The starting design is a 69-residue minibinder that lays its first helix across the strands and a neighbouring helix of its target, a GGDEF domain-containing protein from unclassified Massilimicrobiota. All structures here are computed, and every statement about binding is a prediction drawn from a modelled interface, not a measurement.

Target sequence: MYQTLGVKPSKSMLKLYEMIKKESHDEDLDIMEIQQELSRDEAYGAFLCEYGTFREIYTMQSRMMGRLGICSQLCLITILDHSQIEDQHSQKAIERMMTKVQDALLSGLRIGDVVCRLNVNQFVVLLPACHNDDAKSVMSRVLRKIKYSLNHTTLTIDFMVGEIMPKQ

Starting binder: MSIRDLPPEERRKQIAVFWDILLDLADGDADKVAKLPPLPFSSEELTEEEREEAREVLEEVVERRRRAA

Computed backbone of the complex, before any changes:
Amino acid sequence: MYQTLGVKPSKSMLKLYEMIKKESHDEDLDIMEIQQELSRDEAYGAFLCEYGTFREIYTMQSRMMGRLGICSQLCLITILDHSQIEDQHSQKAIERMMTKVQDALLSGLRIGDVVCRLNVNQFVVLLPACHNDDAKSVMSRVLRKIKYSLNHTTLTIDFMVGEIMPKQ
Amino acid sequence: MSIRDLPPEERRKQIAVFWDILLDLADGDADKVAKLPPLPFSSEELTEEEREEAREVLEEVVERRRRAA
């Protein structure tokens, strides 16, 4: 279903769909459950997508932001393994960390923020309507716990932040 | 350890990835990217040497993309 739209439905939208399907068998559907599920997604929960969709979202947002003169920030997050041995254990350690970073991004960033897994060790993140200093602060906050967990490992996580001028 | 601590060749490669994405979003319009004030590095302040390195990499990426077009 959601693939035909070219945009993944949110977890909250999928859950709401399941509740509606259940309702066809149960007329006691609680309106408060529906309202709570919808509200849960509106405060937080960045949108995860593939790079093609990421570009399309930026293009659409850029047209709107250009009319308002508002800039966005692009963040590239990189996970590096500084061990001198590149092997299967290193690759698995990076993949486990990528999963943790993805979860932290999706839960810690705002609705309207966009996350794309660029490759095996990098994420690209779009932070609309955000100043550069604020973007650095947000990324530092979201990644802080993960960075602390890496102090005893050969893994590091770092990010780059740059401003994107809106399309005119 | 951070991207700034990598050997120069690997560090410049990472900077190039960042610039390539910005140029891709700018539809290849190097003037939009070349005029951006912030340099792409970690949460810490960049030294002037690091800013110059990032500018050099941007010029290399722009030239590479021009030749490929």
């Amino acid at each position: 279903m959601y693939q035909t739209l070219g945009v993944k439905p949110s977890k909250s939208m999928l859950k709401l769909y399941e509740m509606i399907k259940k309702e066809s068998h149960d007329e006691d559907l609680d309106i408060m459950e529906i309202q709570q599920e919808l509200s849960r997604d509106e405060a937080y929960g960045a949108f995860l997508c593939e790079y093609g969709t990421f570009r399309e979202i930026y293009t659409m947002q850029s047209r709107m932001m250009g009319r308002l003169g508002i800039c966005s920030q692009l963040c590239l997050i990189t996970i590096l393994d500084h061990s001198q041995i590149e092997d299967q254990h290193s690759q698995k350690a990076i993949e486990r960390m990528m999963t943790k970073v993805q979860d932290a991004l999706l839960s810690g960033l705002r609705i309207g923020d966009v996350v794309c897994r660029l490759n095996v060790n990098q994420f690209v993140v779009l932070l609309p309507a955000c100043h550069n200093d604020d973007a650095k602060s947000v990324m530092s906050r979201v990644l802080r716990k993960i960075k602390y967990s890496l102090n005893h490992t050969t893994l590091t996580i770092d990010f780059m932040v740059g401003e994107i001028m809106p399309k005119q | 350890m951070s991207i700034r601590d990598l050997p120069p060749e690997e560090r410049r490669k990472q900077i190039a990835v960042f610039w390539d994405i910005l140029l891709d979003l700018a539809d290849g319009d190097a003037d939009k990217v070349a005029k951006l004030p912030p340099l792409p590095f970690s949460s810490e302040e960049l030294t002037e040497e690091e800013r110059e390195e990032a500018r050099e990499v941007l010029e290399e990426v722009v030239e590479r993309r021009r030749r490929a077009a």

On the binder's helix, Phe18 rests against target Leu74, Leu76, Met160, Val161 and Gly162, while Leu25 meets target Phe54, Arg55, Tyr58 and Leu74. Binder Val17, Ile21 and Leu22 extend this nonpolar face, and the following loop runs beside the target strand that contains Val161. Throughout, residues numbered below 50 are the binder's and the rest are the target's. Each candidate is made from, and compared with, the best design so far, called the parent.

What comes of Val17→Ser + Leu22→Trp + Pro37→Arg? The candidate is predicted to bind worse. Ser17 trades packing against target Leu76 for a hydrogen bond to Gln122, Trp22 spreads along Gly162 through Met165, and Arg37 finds no lasting partner. Binder Phe18 and Ile21 both lose touch with Leu74, so the bulky tryptophan may unsettle its neighbours, though no swap is tested alone.

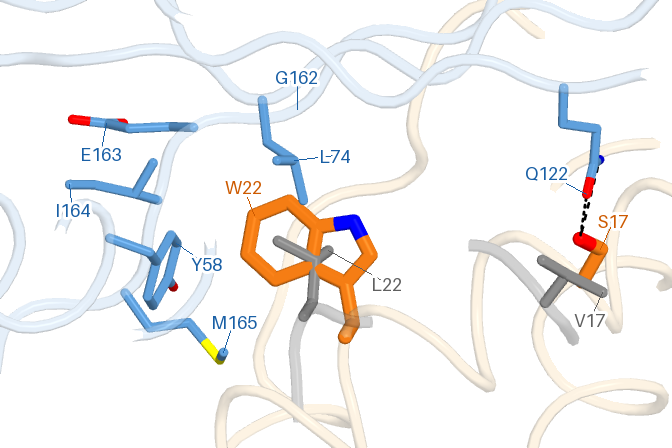
Leu22→Trp and Val17→Ser, with old side chains gray, new ones orange, and target residues including Leu74, Gln122 and Ile164 blue. In every panel, a dashed line is a polar contact in that particular model; a bond that most other predictions lack is treated as absent in the text.

How does Gln14→Glu + Asp27→Asn + Phe41→Leu fare? It is about as likely to bind, by the model, and the parent stays. The binder takes a different pose, in which Glu14 pairs with target Arg55 in place of the old hydrogen bond to Gln122. Neutral Asn27 gives up the salt bridge to Lys167, and Leu41 makes no lasting contact. One salt bridge may offset the other, but the shift clouds the comparison.

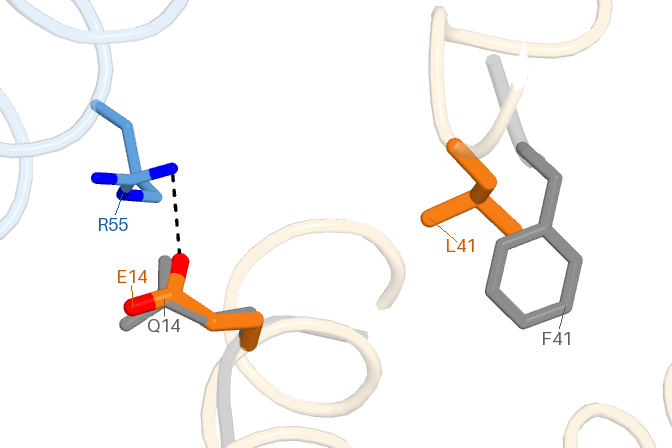
Gln14→Glu and Phe41→Leu with target Arg55, the old binder laid onto the new pose.

What happens on the helix with Phe18→Val + Leu25→Ala? This is a far poorer predicted binder. The pose changes: Val18 meets target Tyr51 instead of the strand surface, and Ala25 keeps Leu74 and gains a backbone hydrogen bond to Gly162 but leaves Phe54, Arg55 and Tyr58. Shrinking both side chains probably removes too much nonpolar surface to hold the helix in place.

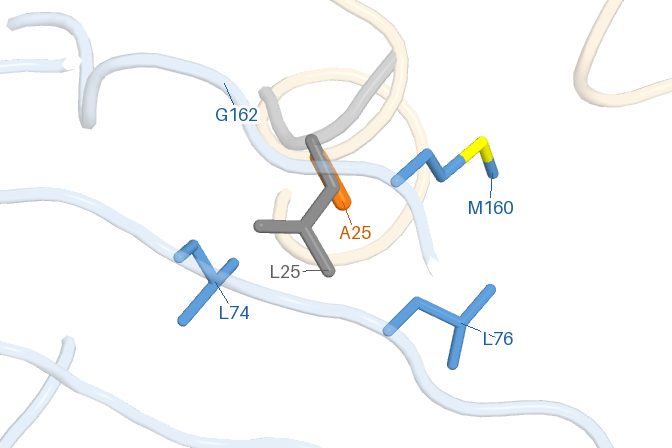
Leu25→Ala with target Leu74, Leu76, Met160 and Gly162, the old binder laid onto the new pose.

And Phe18→Tyr alone? By the model, it is less likely to bind. The binder again settles elsewhere, with Tyr18 against target Tyr51. Tyrosine adds only a hydroxyl, which suggests that the nonpolar patch around Leu74, Leu76 and Met160 does not easily accommodate the extra polar group.

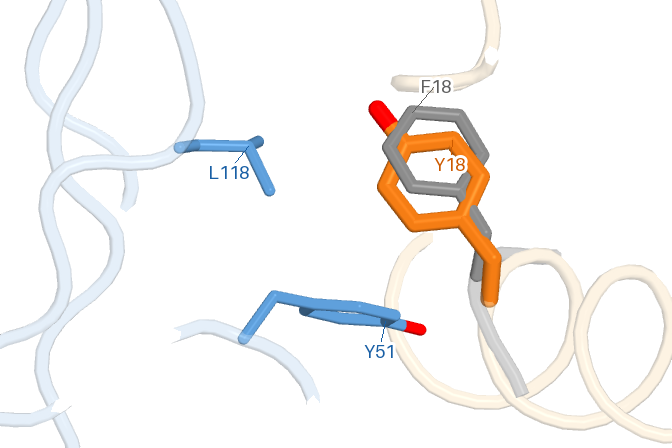
Phe18→Tyr with target Tyr51 and Leu118, the old binder laid onto the new pose.

What does Leu36→Val + Pro37→Met + Pro40→Gly do in the loop? It gives a better predicted binder, which becomes the parent. Where Pro40 only grazed the target, Gly40 forms a backbone hydrogen bond with Val161. Val36 moves from Glu163 and Met165 to Gly162, Met37 stays marginal, and binder Ser42 gains a hydrogen bond to Asp158. Proline is rigid and lacks an amide hydrogen, so removing two may help the loop pair with the target strand, although the swaps cannot be credited separately.

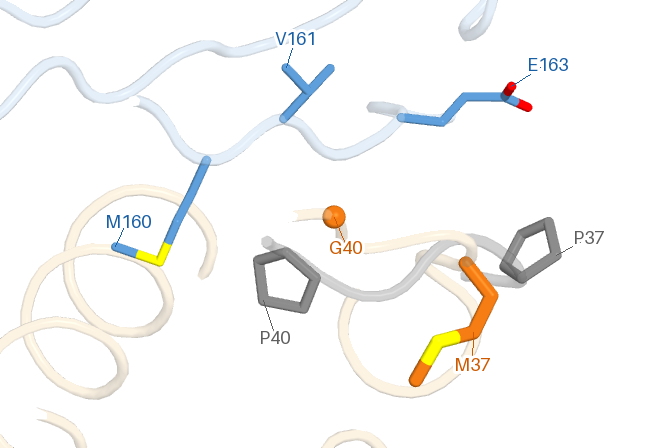
Pro40→Gly and Pro37→Met beside target Met160, Val161 and Glu163.

How does Ala26→Gln + Phe41→Glu compare? It is predicted to bind better, and both swaps are carried forward. Ala26 had no lasting contact, whereas the longer Gln26 reaches from the helix to hydrogen-bond with target Tyr58 and the backbone of Met165. In the loop, Glu41 exchanges packing against Met160 for Phe159 and forms a salt bridge with Lys147. These new polar partners seem to outweigh the nearby negative charge of Asp158.

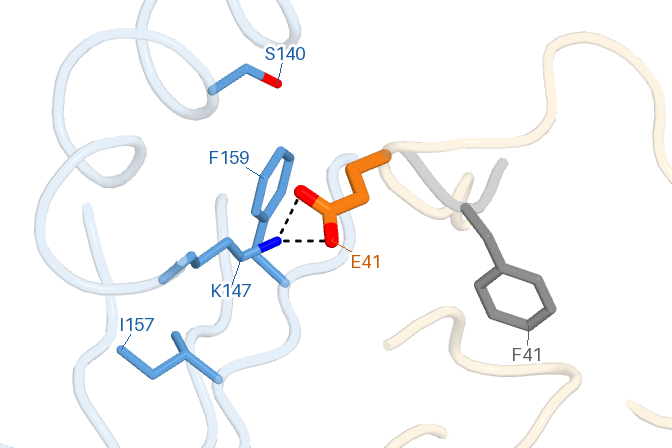
Phe41→Glu with target Lys147 and Phe159, the old binder laid onto the new pose.

What follows from Glu10→Arg + Leu25→Val + Pro38→Arg? The model makes this candidate far less likely to bind. Arg10 loses the contact with target Leu80, and Arg38 has no steady partner. Val25 touches Tyr58, Leu74 and Ile164 but no longer reaches Phe54 or Arg55. Valine is shorter than leucine and less suited to a helix, making it a plausible cause, though the arginines may contribute.

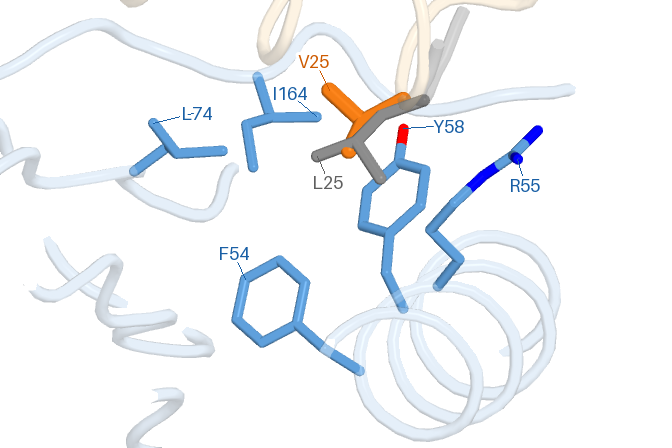
Leu25→Val among target Phe54, Arg55, Tyr58, Leu74 and Ile164.

What about Leu46→Pro, further along the loop? The candidate is more likely to bind, by the model, and takes over as parent. Neither side chain has a steady contact with the target, so the contacts do not explain the gain. Proline might restrict the loop to a useful shape, but that is conjecture.

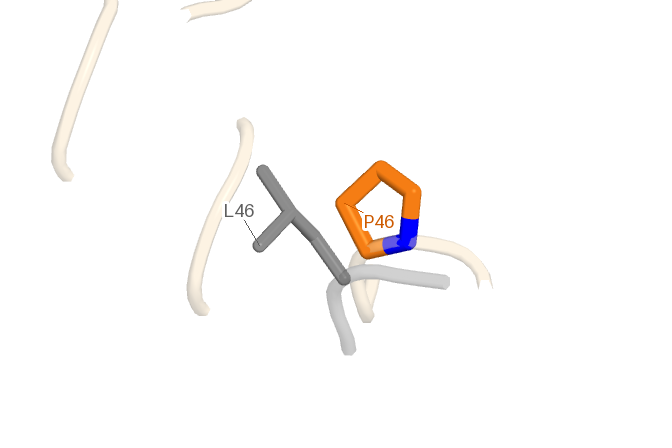
Leu46→Pro, with no target residue close enough to be drawn.

Where does Phe18→Asn + Leu25→Lys + Glu41→Asp lead? It is predicted to bind far worse. The model cannot place this binder reliably, so there are no new contacts to read. In the parent, Phe18 and Leu25 cover largely nonpolar target surface, where an amide and a charged amine would probably be costly to bury. The effect of shortening Glu41, the partner of Lys147, cannot be separated out.

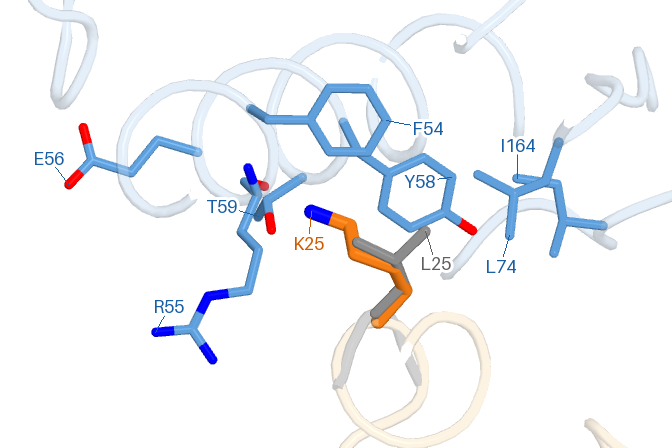
Leu25→Lys near target Phe54, Arg55, Tyr58 and Leu74, the candidate laid onto the parent's pose.

What is the effect of Glu41→Arg? The result is a far poorer predicted binder. The salt bridge to target Lys147 gives way to two positive charges side by side, and the packing against Phe159 disappears. Contacts also shift elsewhere, but this single swap points strongly to charge mattering at position 41.

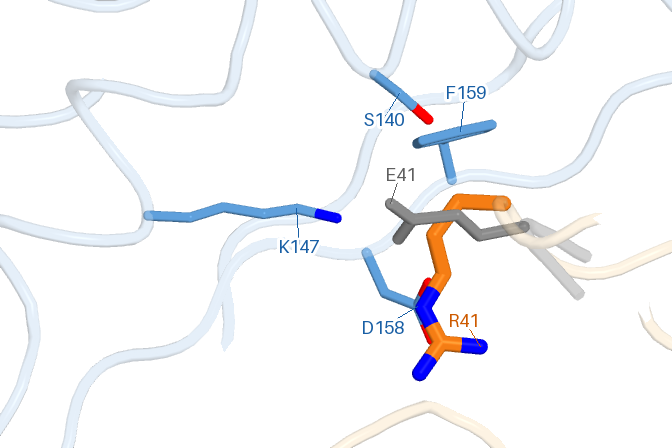
Glu41→Arg near target Lys147, Asp158 and Phe159.

How does Glu10→Met + Gln26→Leu + Val36→Ile turn out? Predicted binding is about the same, and the parent is kept. Met10 only brushes target Leu80, and Leu26 cannot make glutamine's hydrogen bonds to Tyr58 and Met165. Ile36 keeps Gly162 and trades Glu163 for Ile164, while binder Leu6 picks up Leu80 and Gln14 hydrogen-bonds to Thr78. The gains may balance the losses, and Gln26 appears replaceable.

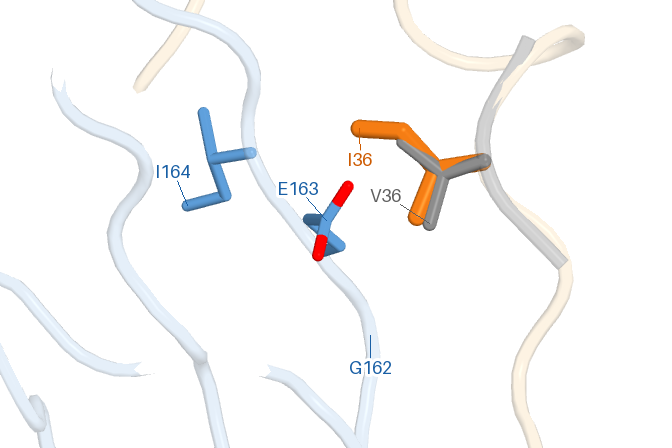
Val36→Ile beside target Gly162, Glu163 and Ile164.

What does Ile3→Asn + Val36→Leu bring? The model finds it about as likely to bind, so neither swap is retained. Near the binder's N-terminus, Asn3 replaces packing against target Met160 with a hydrogen bond to the backbone of Phe159. Leu36 holds Glu163 but lets go of Gly162. Both loop positions seem to have more than one workable arrangement.

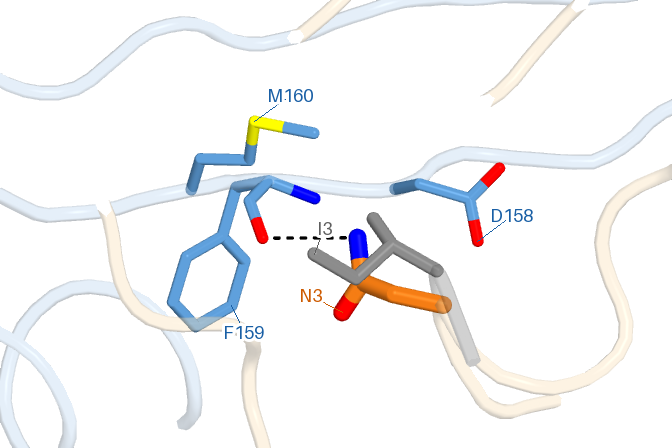
Ile3→Asn beside target Asp158, Phe159 and Met160.

How about Leu6→Met + Phe18→Tyr + Glu41→Ala? This candidate is predicted to bind worse. Met6 touches target Asp158 just as leucine did. Tyr18 stays on its patch this time, hydrogen-bonding to the backbones of Leu74 and Gly162, while Ala41 keeps Phe159 but cannot pair with Lys147. Either the lost salt bridge or the cost of burying a hydroxyl could be responsible.

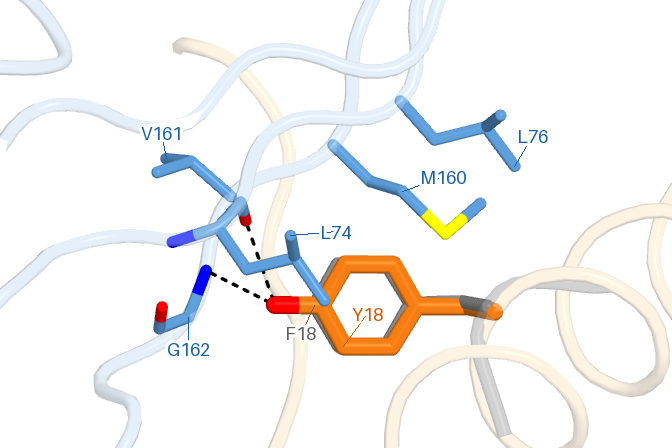
Phe18→Tyr among target Leu74, Leu76, Met160, Val161 and Gly162.

What happens with Leu39→Tyr? It makes a poorer predicted binder. In the parent's loop, Leu39 leans against target Lys136 and shares a backbone hydrogen bond with Val161. Tyr39 scarcely reaches Lys136 and loses that bond, perhaps because accommodating the ring pulls the loop off the strand.

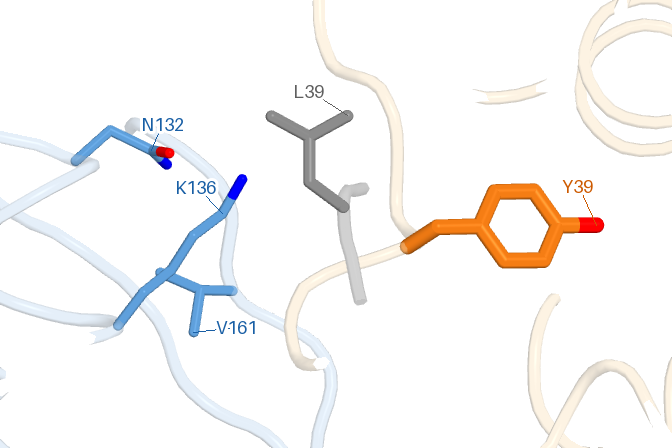
Leu39→Tyr near target Asn132, Lys136 and Val161.

And with Leu39→Ala? Predicted binding is essentially unchanged, and Leu39 stays. Alanine gives up the packing against target Lys136 yet preserves the backbone bond to Val161. Read beside the tyrosine result, this suggests that the main-chain pairing matters more here than the side-chain contact.

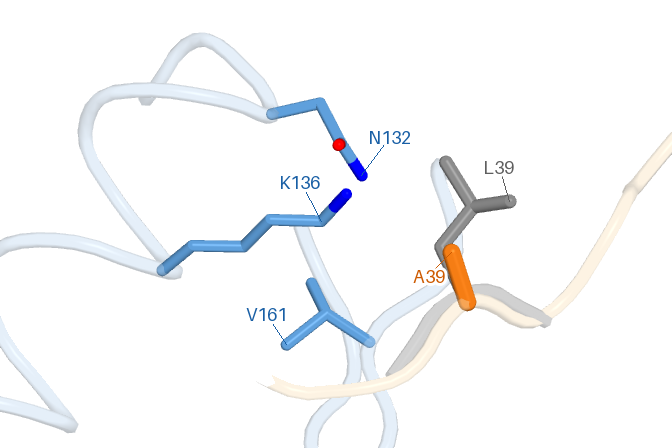
Leu39→Ala near target Asn132, Lys136 and Val161.

What does Phe18→Gln do? It leaves the design far less likely to bind, by the model. Gln18 retains only target Leu76 from the patch that the ring covered, and binder Leu22 loses Ile164. A flexible polar side chain presumably covers this surface poorly and gains little in return for shedding its water.

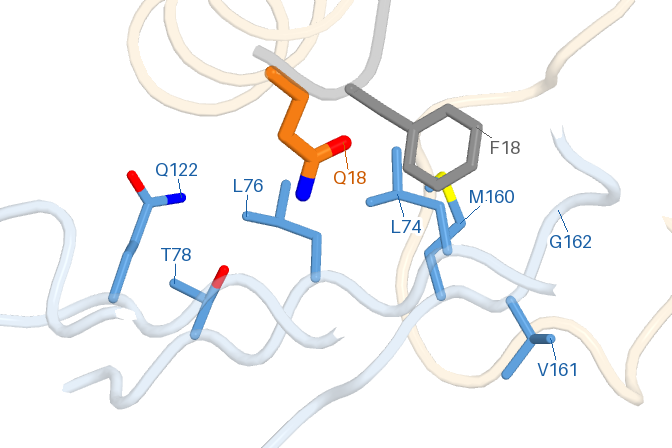
Phe18→Gln with target residues including Leu74, Leu76 and Met160.

How does Ile15→Val + Phe18→Val + Leu39→Val fare? It is predicted to bind about as well as the parent, which remains in place. Val18 keeps target Leu76 and Met160, Val15 on the preceding helical turn closes in on Met160, and Val39 preserves leucine's contacts. Binder Lys32 also gains contacts with Met165 and Pro166. A smaller nonpolar residue can thus serve at position 18 in this company, hinting that Leu25→Ala mattered in the earlier Val18 candidate, although that one had a different parent.

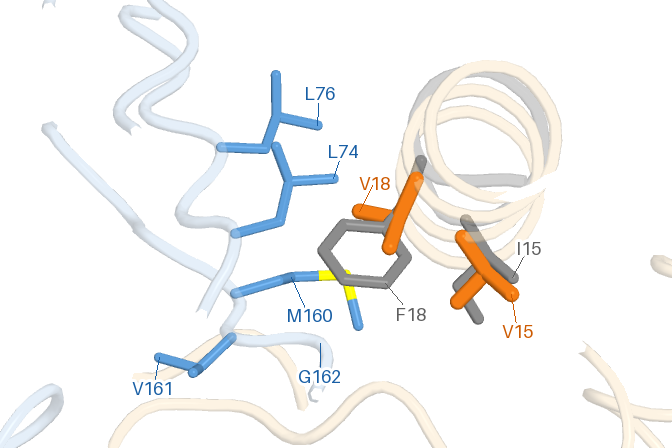
Phe18→Val and Ile15→Val with target Leu74, Leu76, Met160, Val161 and Gly162.

What comes of Ile21→Leu + Asp27→Asn? It is a comparable predicted binder and is not carried forward. Leu21 meets the same target residues as isoleucine, namely Tyr51, Leu74 and Val124. Asn27 loses the salt bridge to Lys167, but binder Asp24 forms one with Arg55, which may compensate.

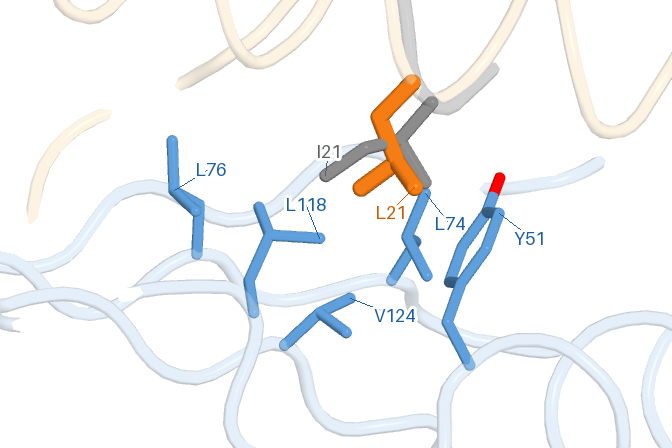
Ile21→Leu among target Tyr51, Leu74, Leu76, Leu118 and Val124.

What is the result of Glu41→His? The candidate is predicted to bind worse. His41 still rests against target Phe159 and adds hydrogen bonds to its backbone and to Asp158, but the salt bridge to Lys147 is gone, as is the bond from binder Gln26 to Tyr58. Histidine is mostly neutral, and its place between glutamate and arginine fits a preference for negative charge here.

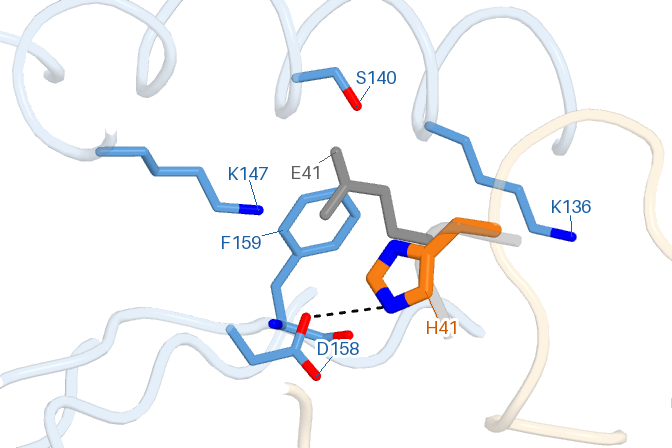
Glu41→His near target Lys147, Asp158 and Phe159.

The best design overall carries Ala26→Gln + Leu36→Val + Pro37→Met + Pro40→Gly + Phe41→Glu + Leu46→Pro. It is predicted to bind far better than the starting design, and its interface is modelled with confidence.

Final binder: MSIRDLPPEERRKQIAVFWDILLDLQDGDADKVAKVMPLGESSEEPTEEEREEAREVLEEVVERRRRAA

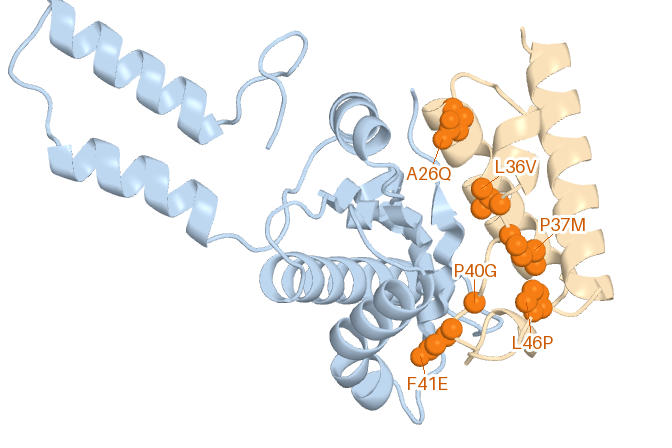
The whole final complex, with the target pale blue, the binder pale orange, and side chains that differ from the start as orange spheres.

Against this target, the predictions favor a helix with a nonpolar face built around positions 18 and 25, supported by 17, 21 and 22. Phenylalanine at 18 suits the patch formed by target Leu74, Leu76 and Met160. Valine is tolerated there in one combination, whereas tyrosine and especially glutamine are disfavored. Leucine at 25 reaches target Phe54, Arg55 and Tyr58, and every candidate that replaces it is predicted to bind far worse, though each also carries other swaps.

Beside that helix, the predictions favor a loop able to pair its backbone with target Val161, with leucine or a smaller nonpolar residue at 39, glutamate at 41 facing Lys147, and proline at 46 for reasons the contacts do not show. Gly40 and Gln26 arrive in favorable combinations without being tested alone, and positions 3, 26, 27 and 36 appear to allow some variety. The main things to avoid are polar groups in the middle of the helix's nonpolar face, a bulky ring at 39, and the loss of negative charge at 41, above all its reversal.